Designing a minibinder against a beta-lactamase-inhibitor-like, PepSY-like protein

Target sequence: MTTVSGEITVLLDVLGHRQGDSRILEAVVLVGPQMEVSEYDFDGEKSTYFVFKDAGTELLFEDDVLASAMVRTQPDPEDETYGVYPRPGELVQGLSATATRDEVRAFLGSPERTGPSFDRYQVNGRYLHFEFGADGRVARISALLEPV

Starting binder, 94 residues: PADILEAPDVKAFVSRLLGSPFISMYRISYEDLRAFLDEAGVEYGDDPLDLARAYVEEALRQEGYEQYIDDYEVKANPEEDGFILIVKPKKEKR

The two are predicted to dock like this:
């Protein structure tokens, strides 16, 4: 069983909790005060995003359950209104928040799933998805409740 | 991501799909989408879902990633002169 430490563990630990659960407040406190809420209903599937633009972070609730938390570690090339996570060095202890794919693999081993622009790992009983930008370095890190 | 984006160029669209574990949402007009498919010589139906699927398939094909076409669920939420294109990675078998 692979484990990681750092502030990402707060995000990993709150996955699966319902929107009103006090555990969600731990993630909100970690990420920061500038929060916007967006809600969608497509074909009866409800989703709610807690969006922290200054911190480049989004929490996604599907049917009121926290399904994922996404953190930007580089500026979003499609939306300049997003910042990046304010403490990148504290996010994953021992790993740069803008590590190359090879550096991520050296740290965590072989990914359980890989694609052209991502590696995914099963860690702490959840999933970490590392998305690589055009420079070959991590640009977004997502804590996922389920594999996609 | 949380935002419904205006349809980007094909390269940006494909790059986002290939890296993201999330639903991607784009607002696209029927006029723009049909122009894209017509230029590519792709046949399509009139149904918004058929148009959405044709767009995603051809975008992936143009960028050399046609092997990933079946990895995505595609939905279309109709609007007056287009639709919201919704593209989601398929859930994995357990």
């Amino acid at each position: 069983m692979t484990t990681v430490s750092g502030e990402i563990t707060v995000l990993l630990d709150v996955l699966g909790h319902r929107q009103g659960d006090s555990r969600i407040l731990e993630a909100v406190v970690l990420v920061g005060p500038q929060m916007e809420v967006s809600e969608y209903d497509f074909d009866g599937e409800k989703s709610t995003y807690f969006v922290f633009k200054d911190a480049g972070t989004e929490l996604l609730f599907e049917d009121d359950v926290l399904a994922s938390a996404m953190v930007r570690t580089q500026p979003d090339p499609e939306d300049e209104t997003y910042g990046v996570y304010p403490r990148p060095g504290e996010l994953v202890q021992g790993l740069s928040a803008t590590a190359t794919r090879d550096e991520v693999r050296a740290f965590l081993g072989s990914p359980e799933r890989t694609g052209p622009s991502f590696d995914r790992y099963q860690v702490n009983g959840r999933y970490l998805h590392f998305e690589f930008g055009a420079d070959g370095r991590v640009a977004r890190i997502s804590a996922l409740l389920e594999p996609v | 991501p949380a935002d419904i984006l205006e349809a980007p160029d094909v390269k940006a669209f494909v790059s986002r799909l290939l890296g993201s574990p999330f639903i991607s949402m784009y607002r696209i007009s029927y006029e723009d989408l049909r122009a894209f498919l017509d230029e590519a010589g792709v046949e399509y139906g009139d149904d918004p879902l058929d148009l959405a699927r044709a767009y995603v398939e051809e975008a992936l094909r143009q960028e050399g990633y046609e092997q990933y076409i079946d990895d995505y669920e595609v939905k279309a939420n109709p609007e007056e002169d287009g639709f919201i294109l919704i593209v989601k990675p398929k859930k994995e078998k357990r």

The site lies on the target's strands and adjoining loops. It includes the aromatic Tyr40, Phe42 and Tyr49, the nonpolar Met70, Pro116 and Leu144, the acidic Glu78 and Asp79, and the basic Arg113, Arg120 and Arg140. All structures and changes in binding here come from a computer model, not from laboratory measurement. Every replacement is made in the binder, and each variant is compared with the parent, the best design so far.

1. Problem: Binder loop residue Glu92 forms salt bridges with target Arg113 and Arg120 and rests against Val148. What does Glu92Lys do? Solution: The variant is predicted to bind far worse. The binder shifts, and Lys92 lies against target Pro147 with the bridges gone. A positive charge probably cannot settle beside the arginines.

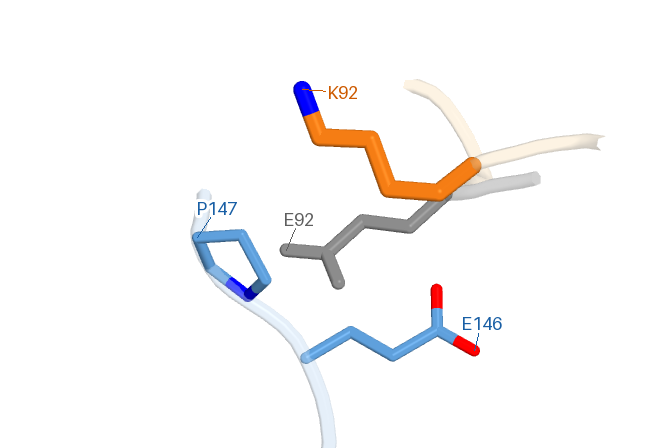
Glu92Lys near target Glu146 and Pro147, with the old binder overlaid on the new pose; old side chains are gray, new ones orange and target residues blue. Here and below, any dashes link polar atoms that lie close in one sampled model; some don't hold up in repeat predictions, and the text doesn't count them.

2. Problem: Ala2, in the binder's N-terminal loop, touches target Tyr49 and makes backbone hydrogen bonds to Tyr40 and Glu58. What if Ala2Gly accompanies Glu92Pro, at the arginine-bridging position? Solution: The calculation strongly disfavors the pair. The pose moves, Gly2 only grazes target Tyr40, and Pro92 meets Pro147. Losing the salt bridges again is a likely cause, though glycine may contribute.

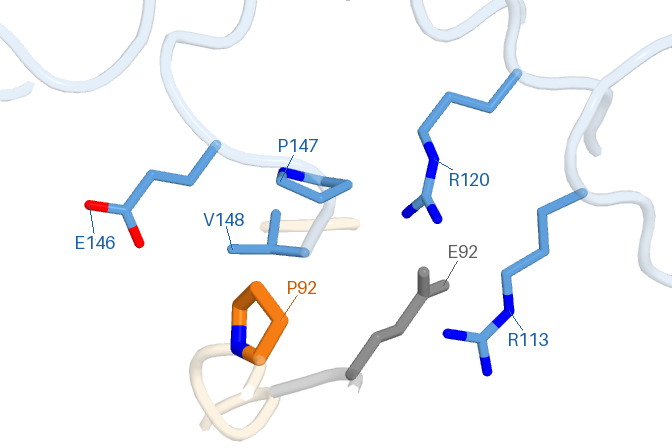
Glu92Pro with target Arg113, Arg120, Pro147 and Val148.

3. Problem: Next to Ala2 and its backbone bonds, binder Asp3 hydrogen-bonds to target Tyr82 but sits near the like-charged Asp79. How do Ala2Arg and Asp3Arg fare together? Solution: By the model, this variant is less likely to bind. Arg3 reaches target Asp79 without a salt bridge and loses Tyr82, while Arg2 keeps only the bond to Tyr40. The bulky pair may unseat the N-terminus.

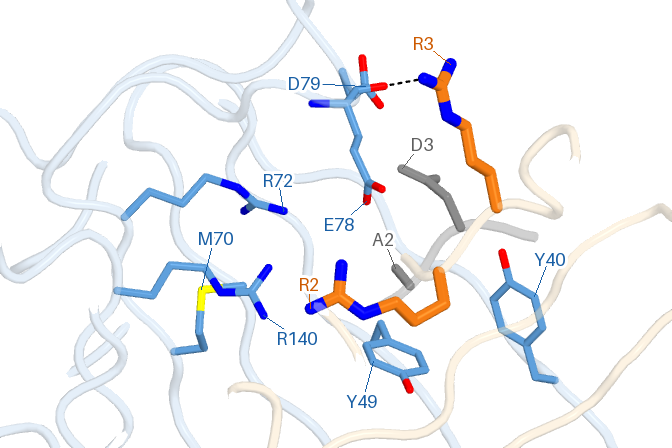
Ala2Arg and Asp3Arg among target Tyr40, Tyr49, Glu78 and Asp79.

4. Problem: Asn77, on the binder's second strand, lies against target Phe42. What follows from Asn77Asp? Solution: Predicted binding is essentially unchanged, and the parent stays. Asp77 hardly reaches the ring, while binder Lys75 gains a salt bridge to target Asp43, which may compensate.

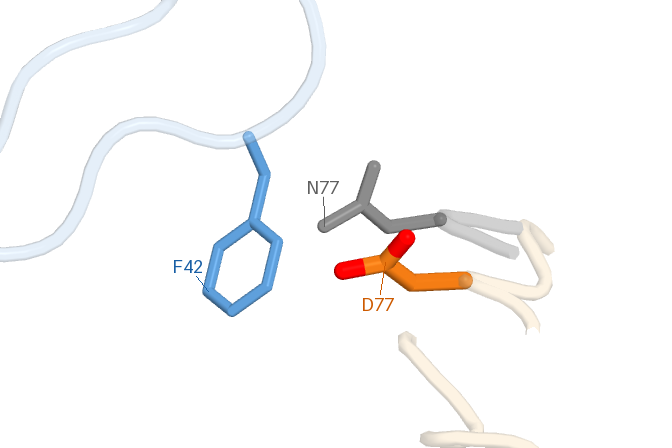
Asn77Asp beside target Phe42.

5. Problem: Binder loop residue Leu5 just brushes target Glu78. How does Leu5Val compare? Solution: The calculation finds little difference, so Leu5 remains. Val5 has no lasting target contact, and there was probably little to lose.

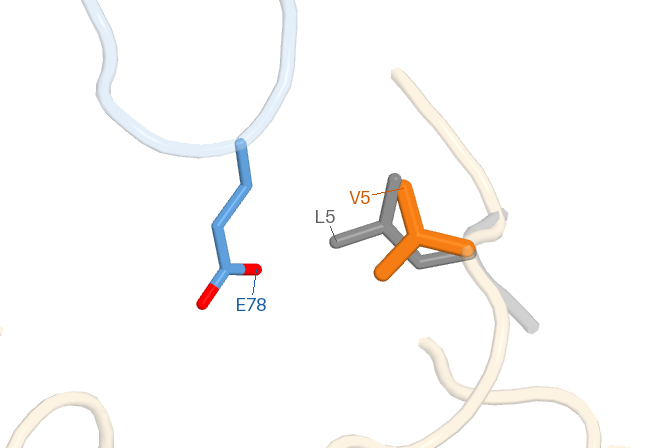
Leu5Val near target Glu78.

6. Problem: Arg16, in the binder's first helix, pairs with target Glu78, and loop residue Pro21 sits on target His129 and Leu144. What comes of Arg16Ser with Pro21Gly? Solution: The pair is computed to be highly unfavorable, and the model cannot place the binder reliably. Glycine removes proline's nonpolar ring and frees the backbone, a plausible cause, but the two effects are not separated.

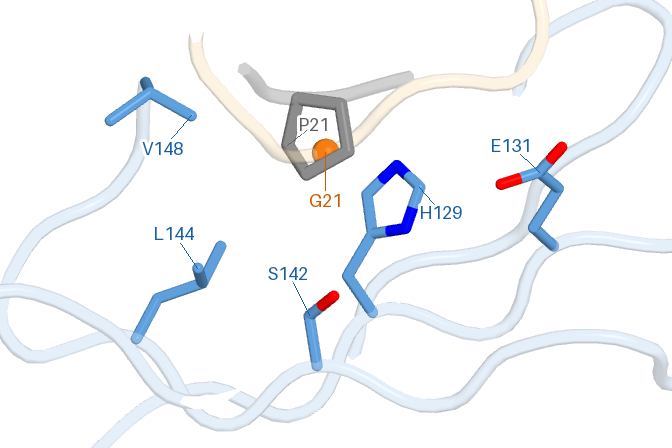
Pro21Gly with target His129, Ser142, Leu144 and Val148.

7. Problem: Tyr26, on the binder's first strand, makes only glancing contact with target Glu78. What is the effect of Tyr26Phe? Solution: The variant is predicted to bind worse. Phe26 has no regular target partner, and binder Pro1, Ala2 and Ile4 lose contacts. The hydroxyl may support the N-terminus indirectly, but its own target contact does not explain the result.

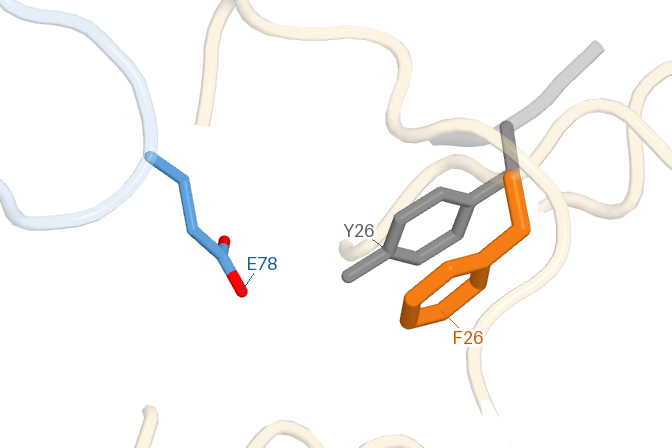
Tyr26Phe near target Glu78.

8. Problem: Binder Glu92 still bridges target Arg113 and Arg120. What happens with Glu92Arg? Solution: Binding becomes much less likely by the model, which finds no dependable pose. As with lysine, a positive charge replaces the acid, reinforcing the inference that this site needs a carboxylate.

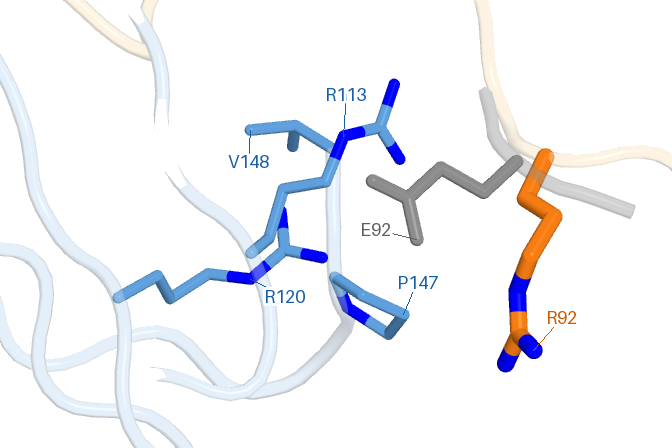
Glu92Arg, overlaid on the parent's pose, with target Arg113, Arg120 and Val148.

9. Problem: Leu18, in the binder's first helix, contacts target Pro116, while binder Pro21 covers target His129 and Leu144. How does Leu18Lys with Pro21Glu turn out? Solution: The calculation heavily disfavors it, and the binder's position becomes uncertain. Charges on these largely nonpolar contacts would probably be costly to shield from water. Either replacement could be responsible.

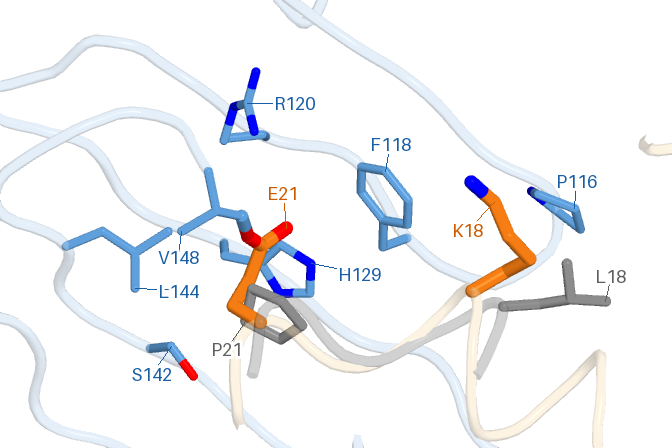
Leu18Lys and Pro21Glu with target Pro116, Phe118, His129 and Leu144.

10. Problem: The backbone of binder Pro1 hydrogen-bonds to target Tyr49. What does Pro1Lys bring? Solution: It is computed to be unfavorable. Lys1 only skims target Tyr49, Lys53, Glu58 and Tyr82, and binder Ala2 and Ile4 lose contacts. Proline's rigidity may help hold the terminus in place.

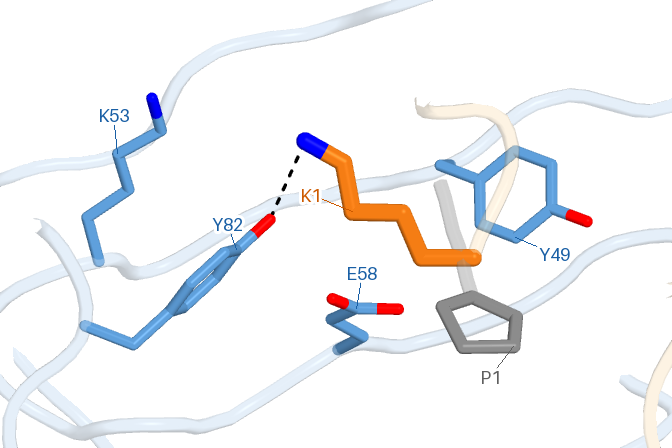
Pro1Lys among target Tyr49, Lys53, Glu58 and Tyr82.

11. Problem: Binder loop residue Phe22 lies across target Ser68, Met70, Ser142 and Leu144, and binder Leu5 brushes target Glu78. What do Leu5Arg and Phe22Tyr do together? Solution: The variant is predicted to bind better and becomes the parent. Tyr22 retains most of the packing, reaches target Leu60 and hydrogen-bonds to Ser142. Arg5 lightly touches target Glu78 and Asp79. A hydroxyl suits a patch containing serines, and arginine suits an acidic loop, so either may help.

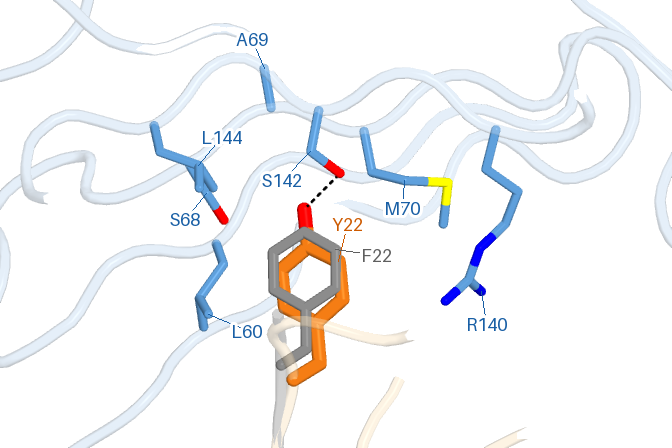
Phe22Tyr with target Leu60, Ser68, Met70, Ser142 and Leu144.

12. Problem: In this parent, binder Arg16 pairs with target Glu78 but also lies close to target Arg140. What results from Arg16Glu? Solution: The calculation favors it, and it is carried forward. Glu16 forms a salt bridge with target Arg140, although it sits near Glu131. Turning that repulsion into attraction apparently outweighs losing Glu78. Since Arg16 is dispensable, suspicion in variant 6 falls more on Pro21Gly.

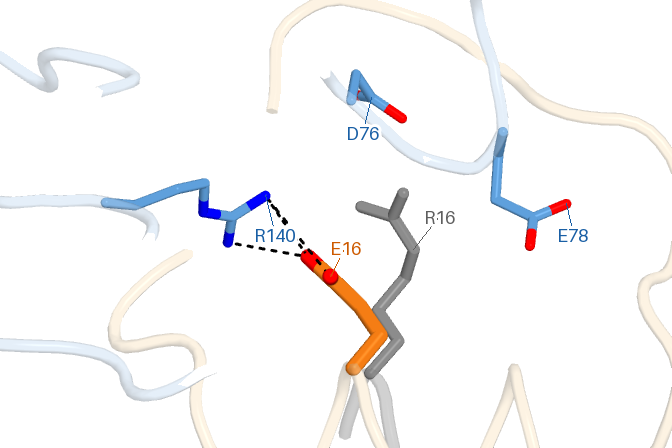
Arg16Glu with target Asp76, Glu78 and Arg140.

13. Problem: Binder Asp3 touches and hydrogen-bonds to target Tyr82, near Asp79. What about Asp3Glu? Solution: The variant is about as likely to bind, by the model, and is not adopted. Glu3 keeps target Tyr82 and adds a salt bridge to Lys53. Such a bridge may be worth little if water competes for both charges.

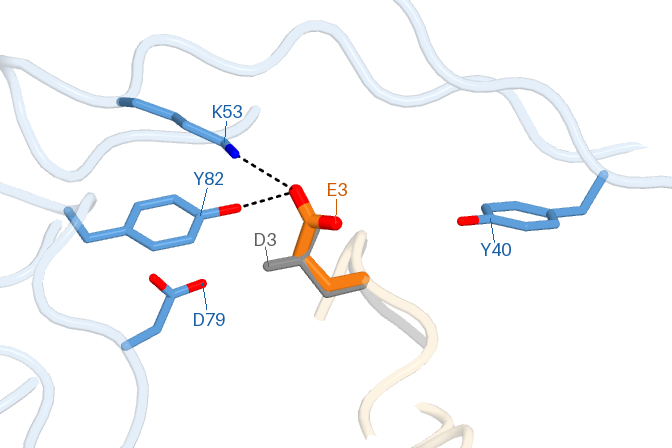
Asp3Glu with target Lys53, Asp79 and Tyr82.

14. Problem: Binder Arg5 now pairs with target Asp76 while lying near Arg72, and binder Tyr22 fills its patch and bonds to target Ser142. How do Arg5His and Tyr22Leu compare? Solution: Predicted binding stays about level, and the parent is kept. His5 has no consistent partner, and Leu22 only skims the patch. Binder Pro1 and Ile84 gain contacts that might compensate, but the result is not well explained. Neither Arg5 nor Tyr22 appears indispensable.

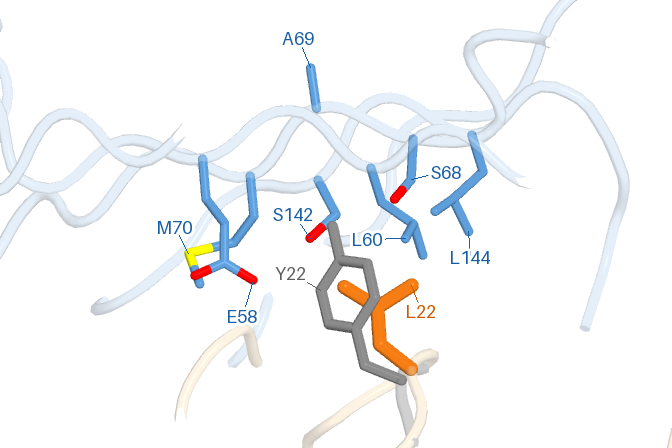
Tyr22Leu with target Leu60, Ser68, Met70 and Leu144.

15. Problem: Met25, on the binder's first strand, nestles against target Tyr40 and Phe42. What does Met25Arg do? Solution: The model makes binding far less likely. Arg25 touches and hydrogen-bonds to target Tyr40 but loses Phe42, and the binder repositions. A flexible nonpolar side chain probably fits these rings better than a charged one.

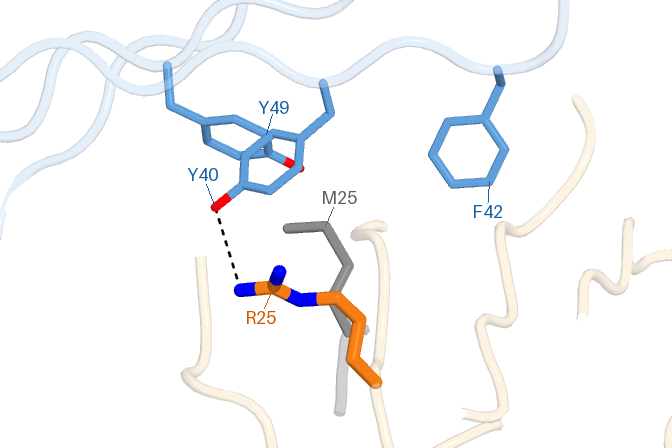
Met25Arg with target Tyr40, Phe42 and Tyr49.

16. Problem: Neither binder Ile23, in a loop, nor Ser24, on the first strand, holds a steady target contact. What follows from Ile23Arg with Ser24Ile? Solution: The pair is computed to be roughly neutral and is left behind. Arg23 lies on target Phe42 and hydrogen-bonds to Ser47 and Tyr49, while Ile24 stays clear. Binder Gly19 and Ser20 lose hydrogen bonds to target His129 and Arg140, perhaps cancelling the gain.

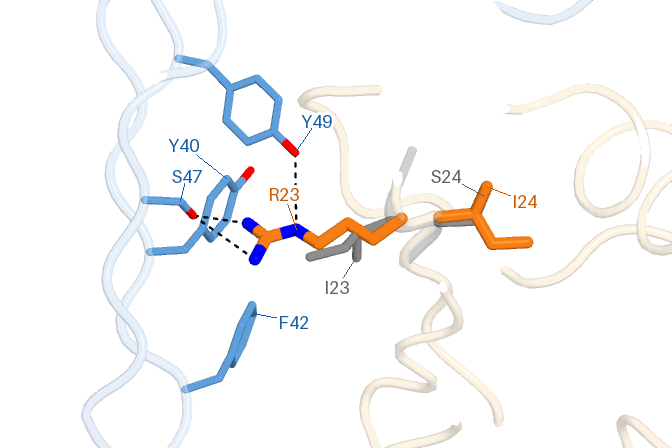
Ile23Arg and Ser24Ile with target Tyr40, Phe42, Ser47 and Tyr49.

17. Problem: Binder Pro1 now rests on target Met70, and binder Ala2 bonds through its backbone to target Tyr40 and Glu58. How does Pro1Met with Ala2Pro fare? Solution: The variant is predicted to bind worse. Met1 finds target Ser38 and Tyr40, and Pro2 touches Tyr40 and Tyr49, but position 2 loses its hydrogen bonds, and binder Glu16 its salt bridge. Proline's missing amide hydrogen may matter, though neither replacement is isolated.

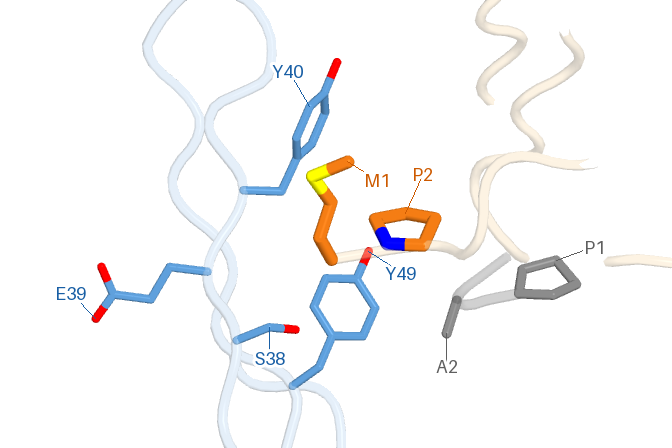
Pro1Met and Ala2Pro with target Ser38, Tyr40 and Tyr49, the old binder overlaid on the new pose.

The best design is variant 12, carrying Leu5Arg, Arg16Glu and Phe22Tyr. It has a confidently modelled interface and is predicted to bind far better than the starting binder.

Final sequence: PADIREAPDVKAFVSELLGSPYISMYRISYEDLRAFLDEAGVEYGDDPLDLARAYVEEALRQEGYEQYIDDYEVKANPEEDGFILIVKPKKEKR

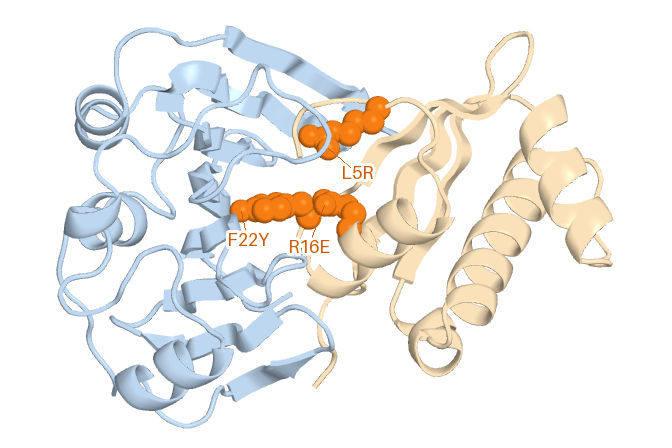
The final complex, with the target pale blue, the binder pale orange and side chains differing from the start as orange spheres.

What does this target want from a binder? The predictions favor acids facing its arginines: Glu92 toward target Arg113 and Arg120, and Glu16 toward target Arg140. They favor nonpolar packing from Met25 on target Tyr40 and Phe42 and, on evidence from paired replacements only, from Pro21 on target His129 and Leu144 and Leu18 on target Pro116. They also favor keeping the binder's Tyr26 and its compact Pro1 and Ala2, followed by either acid at position 3. Arg5 with Tyr22 is favored over the starting pair, though histidine with leucine does about as well in the later parent.

The calculations argue against positive charge at binder positions 16, 25 and 92, and against variants that put bulky residues at the first two positions or remove Pro21. An added salt bridge or hydrogen bond does not by itself ensure better predicted binding, so judge each together with the contacts lost around it.